# Reading an antibody interface on a mycobacterial PknH-like domain

The surface this antibody covers is a helix and the loop leading into it, flanked by neighboring strands and loops, with charged, polar and nonpolar side chains mixed together. It belongs to a PknH-like extracellular domain-containing protein from Mycobacterium.

Target sequence: MASEPGDNNDHWVNQAVVSFPSAAKASSFVETTAGKWKNCAGKTVTVTNKSKTYRWTFAQVVGSPPRITMLETQEGAEGWECQRAMSVANNVIVDINSCGYHITDQGGALVDKIHKETKY

Starting antibody Fv: VH: EVQLVESGGGLVQPGGSLRLSCAASGFTIKYALIHWVRQAPGKGLEWVAYILPDLDLTDYADSVKGRFTISADTSKNTAYLQMNSLRAEDTAVYYCARDRKRKNGEVYNALAYWGQGTLVTVSS VL: DIQMTQSPSSLSASVGDRVTITCRASQDGYGFRAWYQQKPGKAPKLLIYSTDNLQSGVPSRFSGSGSGTDFTLTISSLQPEDFATYYCQQKYYSEFTFGQGTKVEIK

Co-folded model of the target and the binder:
Amino acid sequence: MASEPGDNNDHWVNQAVVSFPSAAKASSFVETTAGKWKNCAGKTVTVTNKSKTYRWTFAQVVGSPPRITMLETQEGAEGWECQRAMSVANNVIVDINSCGYHITDQGGALVDKIHKETKY
Amino acid sequence: EVQLVESGGGLVQPGGSLRLSCAASGFTIKYALIHWVRQAPGKGLEWVAYILPDLDLTDYADSVKGRFTISADTSKNTAYLQMNSLRAEDTAVYYCARDRKRKNGEVYNALAYWGQGTLVTVSS
Amino acid sequence: DIQMTQSPSSLSASVGDRVTITCRASQDGYGFRAWYQQKPGKAPKLLIYSTDNLQSGVPSRFSGSGSGTDFTLTISSLQPEDFATYYCQQKYYSEFTFGQGTKVEIK
Repeated sequence: MASEPGDNNDHWVNQAVVSFPSAAKASSFVETTAGKWKNCAGKTVTVTNKSKTYRWTFAQVVGSPPRITMLETQEGAEGWECQRAMSVANNVIVDINSCGYHITDQGGALVDKIHKETKY
Repeated sequence: EVQLVESGGGLVQPGGSLRLSCAASGFTIKYALIHWVRQAPGKGLEWVAYILPDLDLTDYADSVKGRFTISADTSKNTAYLQMNSLRAEDTAVYYCARDRKRKNGEVYNALAYWGQGTLVTVSS
Repeated sequence: DIQMTQSPSSLSASVGDRVTITCRASQDGYGFRAWYQQKPGKAPKLLIYSTDNLQSGVPSRFSGSGSGTDFTLTISSLQPEDFATYYCQQKYYSEFTFGQGTKVEIK
């Protein structure tokens, strides 16, 4: 997980805006993604990257297509969390991962703002 | 205890400017969505703007975009609404409000905490 | 852009009556629906959040329901202290929109 230098908090944001060939295909992607996120809800998953091992505990999926979020908490990391947020409008998906020690709704707020301003 | 206290309202002439303050206590505004909502005399509620200070993320109602600027000073735990080019239709009680407290990763986007409001009167 | 229409704009009812207030939005806010009570000279008070969840400290006679573009507030047994104006609210993406209000008068 990346960190930013700051006063008293680090935070990290990754964002993607993806255009699909049709609204139906974009909606189908979010439906499939919601199902995948629900399979992880309540579980702790081990992720290994370049011989480093990280454990993430997943909360419940909040909302349903076309707008879903999920909180992920890193085990043993003093409260480091990521909010994954994904939303679709027409054929465009916005996918945000917002991380830090004081995550509230940074990811959700960001997907909402980006969709309002993208106009497809 | 969450508290929001507005100040800075008053009488101002059309075309004038005014800055409202929303002093928060019982939580840090850095990680909250802080809103301004106004209510003209005898009228309903109208959302004006919000800020999420952590990301400096803002949005505005079309009726005030370009004239009003929301900002925050996290060191003073205070949000501000700078109102420029004021018009008679901006006359209202201005409320500061905060989103409902998150629990277990849930976010509700409903305004659970409100100040008592500050009156802005725009008249010649 | 979002239009919010509350029905009725006012009503008069007796203590004990079941009261229903309806809100219709031009766009589906996908679960970010709330209801507020406001008494004269006071700030609004949150009653219902996320369509059907009762805010802490709000009497259980208040309930919310709805889906899509239509949602309702129900007061199952109207009390004298329920004289107030009620507002619906929706969030559609980053836009917050309130209905125009429903004034409830007790006979």

Nothing here is measured in a lab: the structures are predicted, and each effect is judged by how a model rates the interface.

Binder residues carry H: for the heavy chain or L: for the light chain, while target residues have no prefix. Numbering is sequential along each chain rather than by an antibody scheme.

## 1. H:K101E

What does H:K101E, a charge reversal in CDR-H3, do to the starting design?

It gives a better predicted binder and is carried forward. Neither the lysine nor the glutamate touches the target consistently, so contacts do not explain the gain. An effect on loop shape or overall charge is possible.

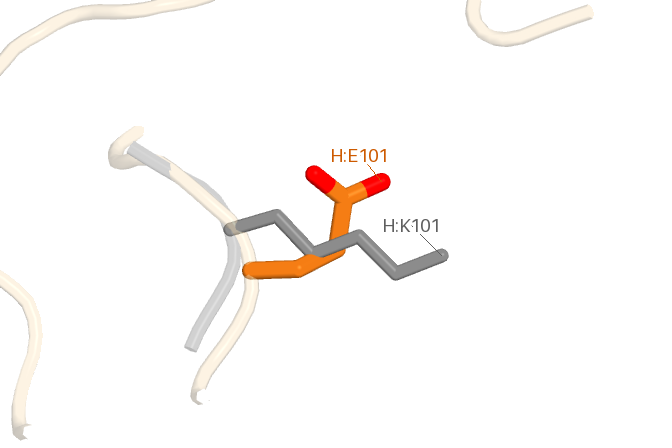
H:K101E, with no target residue near enough to draw; close-ups show old side chains in gray, new ones in orange and target residues in blue. The close-ups each come from a single predicted structure, whose polar contacts are dashed; the text follows the consensus of the predictions, so the two can differ.

## 2. H:Y50W and H:L57D

How does CDR-H2 respond to H:Y50W together with H:L57D?

Predicted binding is far weaker, and both are dropped. H:Y50 only grazes A109, whereas H:L57 rests against A109, L110 and K113 on the helix. The new design cannot be placed reliably. A carboxylate may suit that largely nonpolar patch badly, though the bulkier tryptophan could also be responsible.

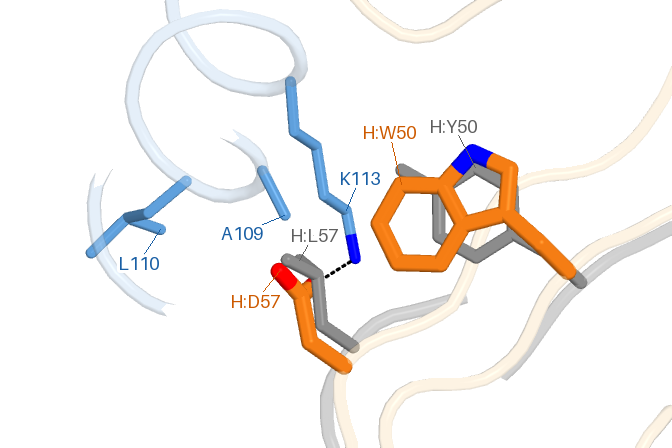
H:L57D and H:Y50W beside target A109, L110 and K113.

## 3. L:F32Y and L:S94Y

What comes of adding two tyrosines, L:F32Y in CDR-L1 and L:S94Y in CDR-L3?

Predicted binding is about the same, so neither stays. L:Y32 trades packing on R67 for a hydrogen bond and touches V62, while L:Y94 keeps the serine's D112 contact and reaches K116. Nearby, L:Y93 bonds to the V88 backbone but leaves H115 and K119, so gains and losses may cancel.

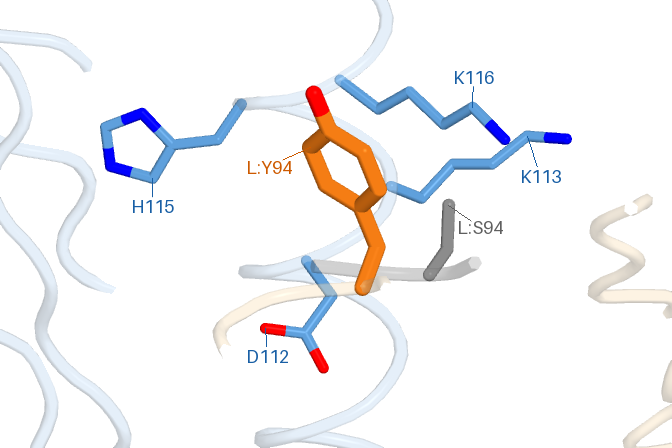
L:S94Y with target D112, K113, H115 and K116.

## 4. H:G105D and L:Y30E

Do two new acids, H:G105D in CDR-H3 and L:Y30E in CDR-L1, make a difference?

The pair is computed to be roughly neutral and is left out. Where the glycine skims A59 and V62, the aspartate meets A59 and hydrogen-bonds to the Q60 backbone. The glutamate lies against P66, as the tyrosine does. Elsewhere, H:Y31 gains a bond to H102 and L:Y93 loses K119.

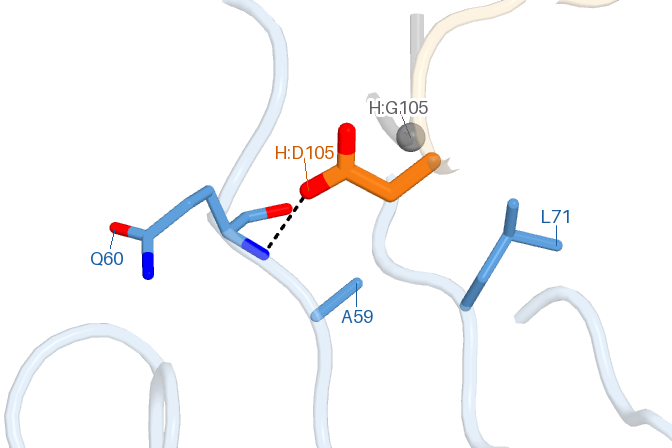
H:G105D near target A59, Q60 and L71.

## 5. H:R102L

What happens when H:R102L replaces a CDR-H3 arginine with leucine?

Predicted binding hardly moves, and the arginine stays. Its salt bridge to E81, hydrogen bond to the I103 backbone and contact with L71 give way to a faint touch on T104. These interactions may be worth little, or new L:Y93 contacts with A89 and K116 may compensate.

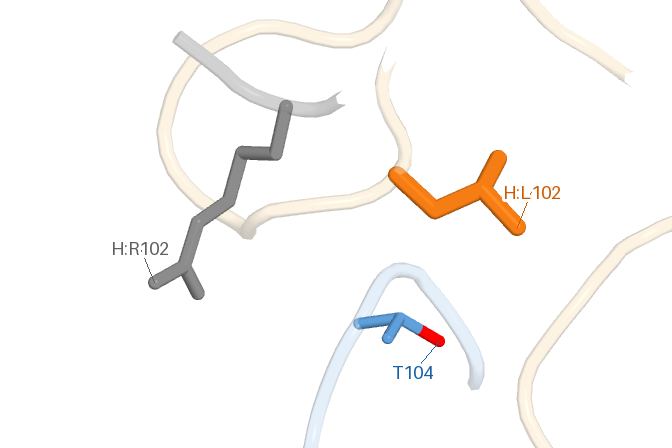
H:R102L near target T104, with the old binder overlaid on the new pose.

## 6. H:D56G and L:Q55L

How does the design fare with H:D56G in CDR-H2 and L:Q55L in CDR-L2?

It is a comparable predicted binder, and neither substitution is kept. Both positions lack a lasting target contact before and after, which fits the result.

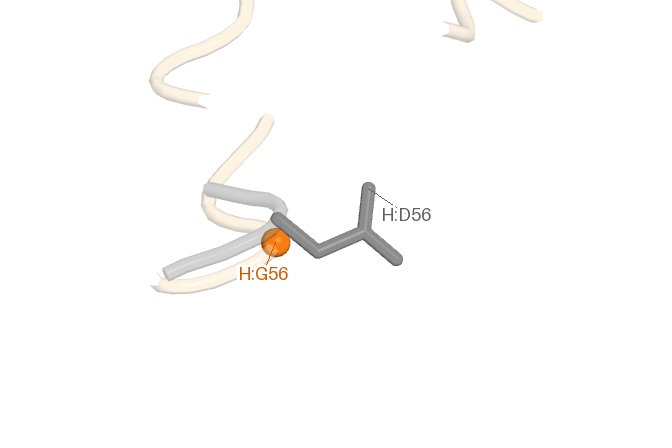
H:D56G, with no target residue within drawing range.

## 7. L:F32Y

What does L:F32Y do by itself?

Predicted binding is essentially unchanged, so phenylalanine remains. The ring still leans on R67 and the tyrosine adds a hydrogen bond to it, while H:R102 loses L71. The new bond may do little more than replace one to water.

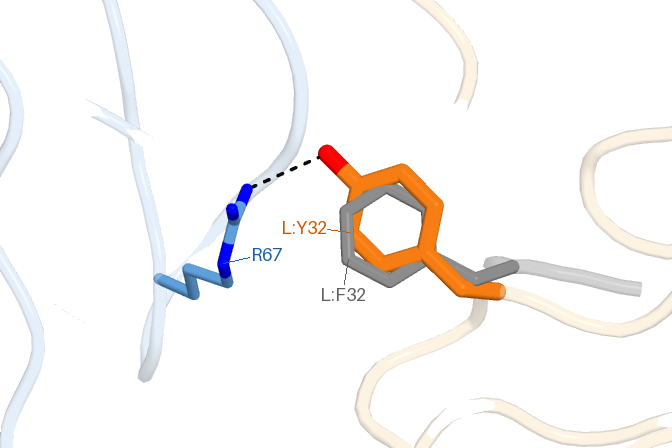
L:F32Y next to target R67.

## 8. H:D54Y

What is the effect of H:D54Y, which exchanges a small CDR-H2 acid for an aromatic ring?

This is a much poorer predicted binder, and the aspartate is retained. H:D54 touches H11 and hydrogen-bonds to Q106. The tyrosine touches both but bonds to H11 instead, and L:E95 gains contact with K116. The loss suggests that the Q106 bond, or the aspartate's size or charge, matters more than added surface.

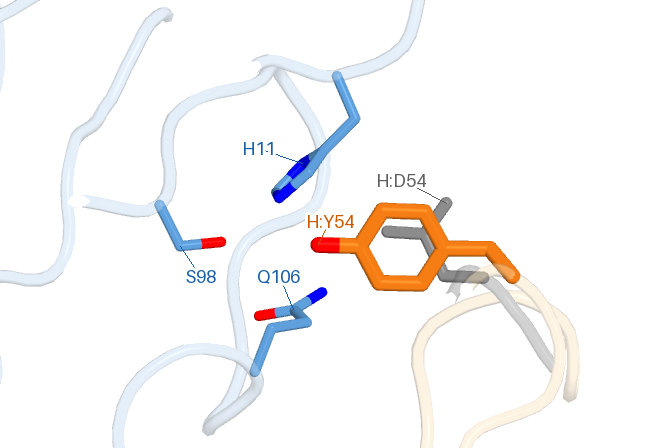
H:D54Y among target H11, S98 and Q106.

## 9. H:L55H and L:S94D

Where do H:L55H in CDR-H2 and L:S94D in CDR-L3 lead?

They are computed to be strongly unfavorable and are discarded. Beforehand, H:L55 lies on H11 and Q106, and L:S94 on D112; afterward, the model finds no dependable binding arrangement. Histidine may be too polar for the leucine's place, and aspartate may repel D112, but the two effects cannot be separated.

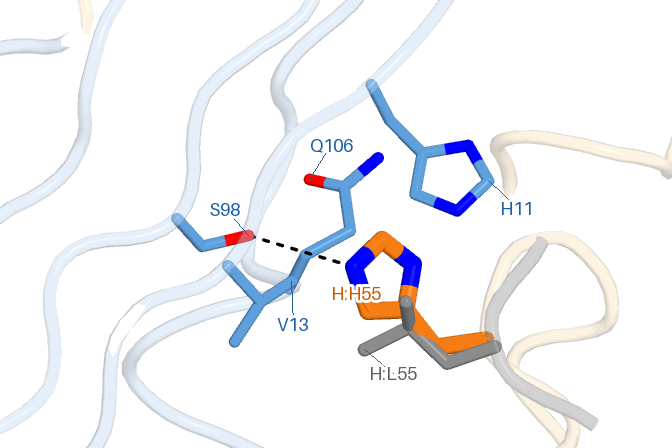
H:L55H with target H11, V13, S98 and Q106.

## 10. H:L33Y and H:L52F

What if two leucines become aromatic, through H:L33Y in CDR-H1 and H:L52F in CDR-H2?

Predicted binding is stronger, making this the best design so far. H:L33 scarcely reaches D105, but the longer tyrosine hydrogen-bonds to it and sits against both D105 and A109. H:F52 covers Q106, as the leucine does. A hydroxyl-bearing ring plausibly suits the polar start of the helix, although neither substitution is tested alone.

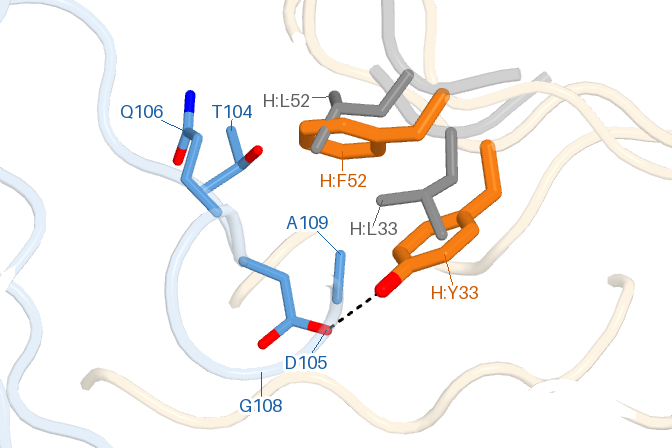
H:L52F and H:L33Y by target T104, D105, Q106, G108 and A109.

## 11. H:V107P

How does CDR-H3 take the proline of H:V107P?

The substitution is computed to be about neutral and is not adopted. Proline keeps the valine's D105 contact and adds V62. Other contacts shuffle: CDR-L1 picks up P65 and V62, H:Y33 leaves A109, and the H:T58 backbone bond moves from K113 to K116.

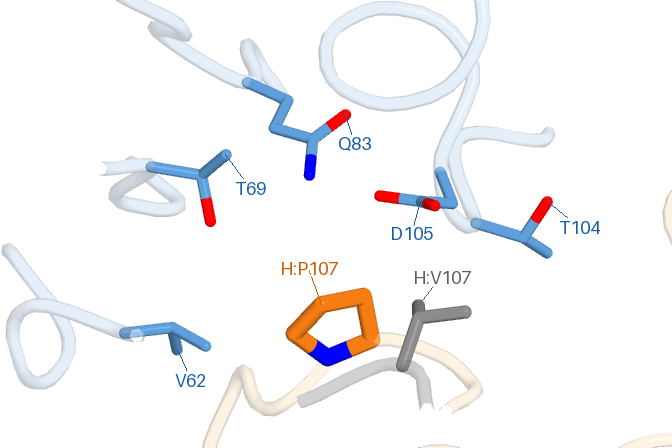
H:V107P amid target V62, T69, Q83, T104 and D105.

## 12. H:L55W and H:D99N

What follows from H:L55W in CDR-H2 combined with H:D99N in CDR-H3?

The result is a better predicted binder, and both are carried forward. Leucine here contacts Q106 and L110, while tryptophan also spans the strand residues H11, V13 and S98. H:Y33 exchanges its bond to the D105 side chain for bonds to T104 and the backbone of D105 and Q106. It also leaves A109, and H:Y31 loses its backbone bond to T104.

The broad indole probably fills this patch more fully. Position H:99 makes no stable contact either way, but an indirect contribution cannot be excluded.

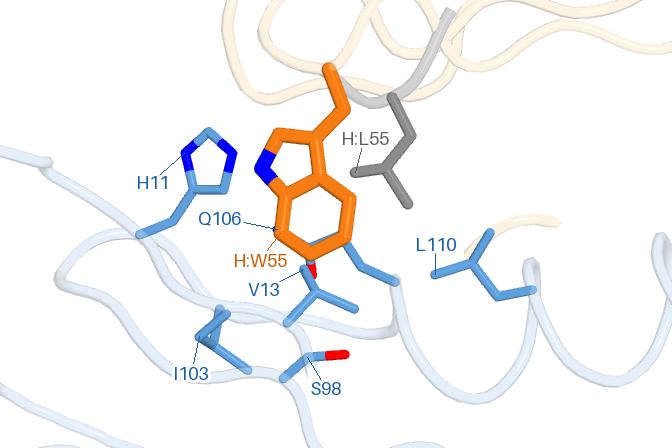
H:L55W with target H11, V13, S98, I103, Q106 and L110.

## 13. H:T58S and H:V107P

How does H:V107P behave now, alongside H:T58S in CDR-H2?

Predicted binding is weaker than for the best design so far, and both are set aside. Serine preserves the threonine's backbone bond to K113, but proline gives up D105. Hydrogen bonds from H:Y33 to T104 and Q106 disappear, as does the one from the H:Y108 backbone to D105. Proline may fit this interface less well than the earlier one, or the serine may contribute.

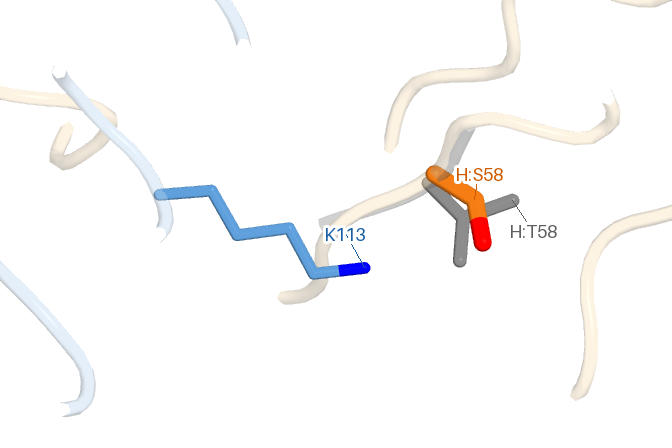
H:T58S beside target K113.

## 14. H:A32P and H:V107P

What about two prolines, H:A32P in CDR-H1 and H:V107P?

Together they make a far poorer predicted binder and are rejected. Position H:32 has no regular target contact in either form, and H:P107 merely brushes V62 in place of the valine's hold on D105. The same H:Y33 and H:Y108 bonds vanish. A rigid proline directly before H:Y33 could add to the disturbance.

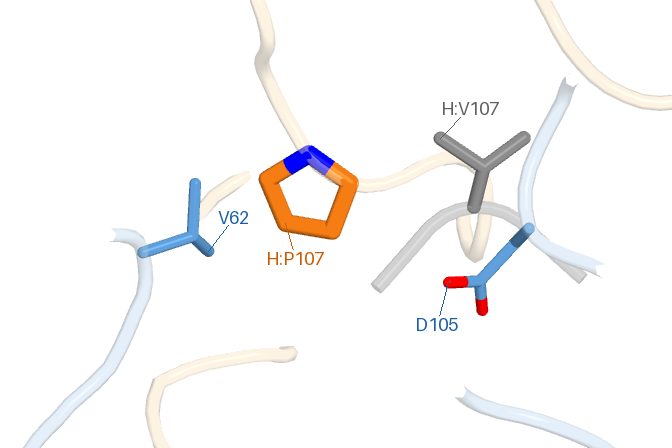
H:V107P near target V62 and D105.

## 15. H:K103I and L:S94N

How do H:K103I in CDR-H3 and L:S94N in CDR-L3 affect the design?

Predicted binding is much weaker, so neither is retained. Neither residue at H:103 settles on the target, and asparagine touches D112 just as serine does. The changes lie elsewhere: H:Y33 loses bonds to T104 and Q106, and H:D59 loses packing against K116, while CDR-H3 gains contacts with V62 and T104. The cause appears to be indirect.

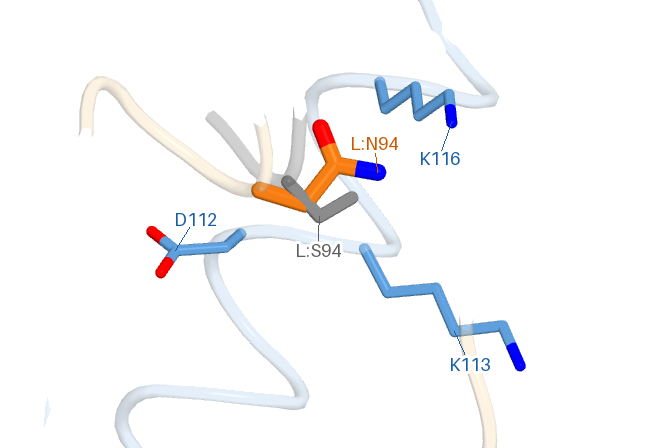
L:S94N with target D112, K113 and K116.

## 16. H:G105A and H:V107Y

What does enlarging two CDR-H3 residues, by H:G105A and H:V107Y, bring?

The change is computed to be unfavorable and is not kept. Alanine reaches L71, where glycine only skirts V62. Tyrosine extends the valine's D105 contact to I103 and T104 and bonds to the I103 backbone. However, H:Y33 swaps bonds to T104 and Q106 for one to the T104 backbone, and H:Y108 loses its backbone bond to D105. The new contacts may displace more useful ones.

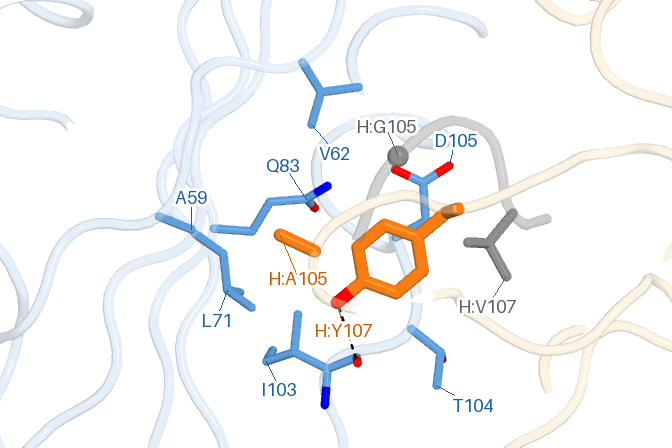
H:V107Y and H:G105A facing target V62, L71, I103, T104 and D105.

## 17. H:K103R and L:S94N

What happens when L:S94N accompanies H:K103R, which conserves the positive charge?

The design is a poorer predicted binder, and both are dropped. Arginine, like lysine, stays off the target, and L:N94 still meets D112. H:V107 gains T104 and L:Y93 gains R67, but the same H:Y33 and H:Y108 bonds break. The decline is smaller than with isoleucine, suggesting that H:103 prefers a charged or flexible residue; the asparagine's share remains uncertain.

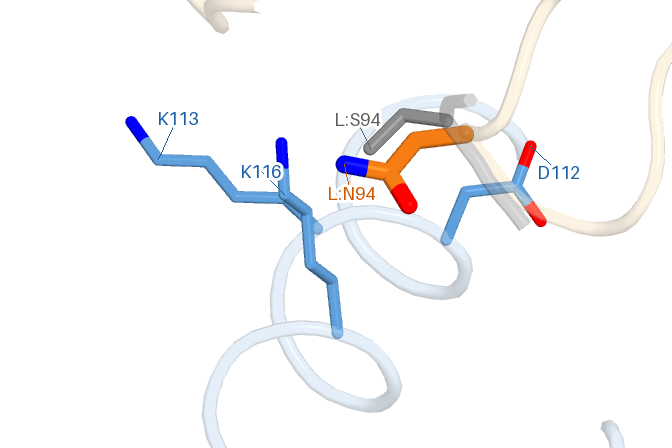
L:S94N alongside target D112, K113 and K116.

## The final design and what the target wants

Design 12 is the best overall, with far stronger predicted binding than the start and a confidently modelled interface. It carries H:L33Y, H:L52F, H:L55W, H:D99N and H:K101E.

Final sequence: VH: EVQLVESGGGLVQPGGSLRLSCAASGFTIKYAYIHWVRQAPGKGLEWVAYIFPDWDLTDYADSVKGRFTISADTSKNTAYLQMNSLRAEDTAVYYCARNRERKNGEVYNALAYWGQGTLVTVSS VL: DIQMTQSPSSLSASVGDRVTITCRASQDGYGFRAWYQQKPGKAPKLLIYSTDNLQSGVPSRFSGSGSGTDFTLTISSLQPEDFATYYCQQKYYSEFTFGQGTKVEIK

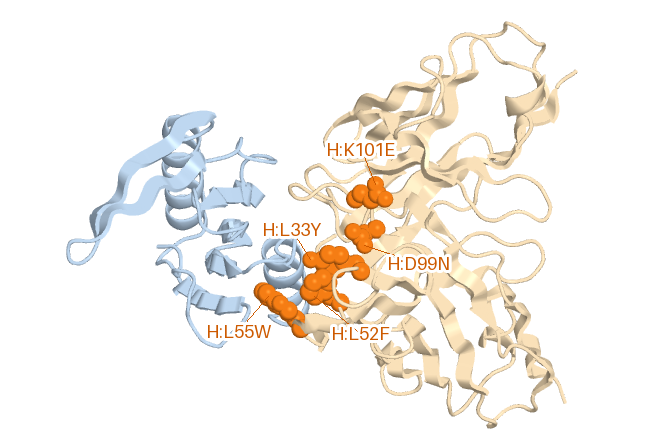
The final complex, with the target pale blue, the binder pale orange and side chains that differ from the start as orange spheres.

The predictions favor aromatic side chains around the start of the target helix: tryptophan at H:55 spanning helix and strands, phenylalanine at H:52 over Q106, and tyrosine at H:33 hydrogen-bonding along T104 to Q106. All arrive in paired substitutions, so their individual worth is inferred. Also favored are aspartate over tyrosine at H:54 and, away from direct contact, glutamate over lysine at H:101.

Along the helix, the modelled interface uses nonpolar H:L57 on L110, compact H:V107 on D105, and the tyrosines H:Y108 and L:Y93 around D112. Complementary charges pair H:D59 with K116 and L:K91 with D112.

The predictions argue against combinations that put aspartate at H:57, histidine at H:55, aspartate or asparagine at L:94, or proline beside H:Y33. Extra hydrogen bonds at the rim bring no clear predicted benefit. Once H:Y33 and H:Y108 are bonded to the T104 to Q106 stretch, every design that disturbs those bonds has weaker predicted binding, even when it adds contacts elsewhere.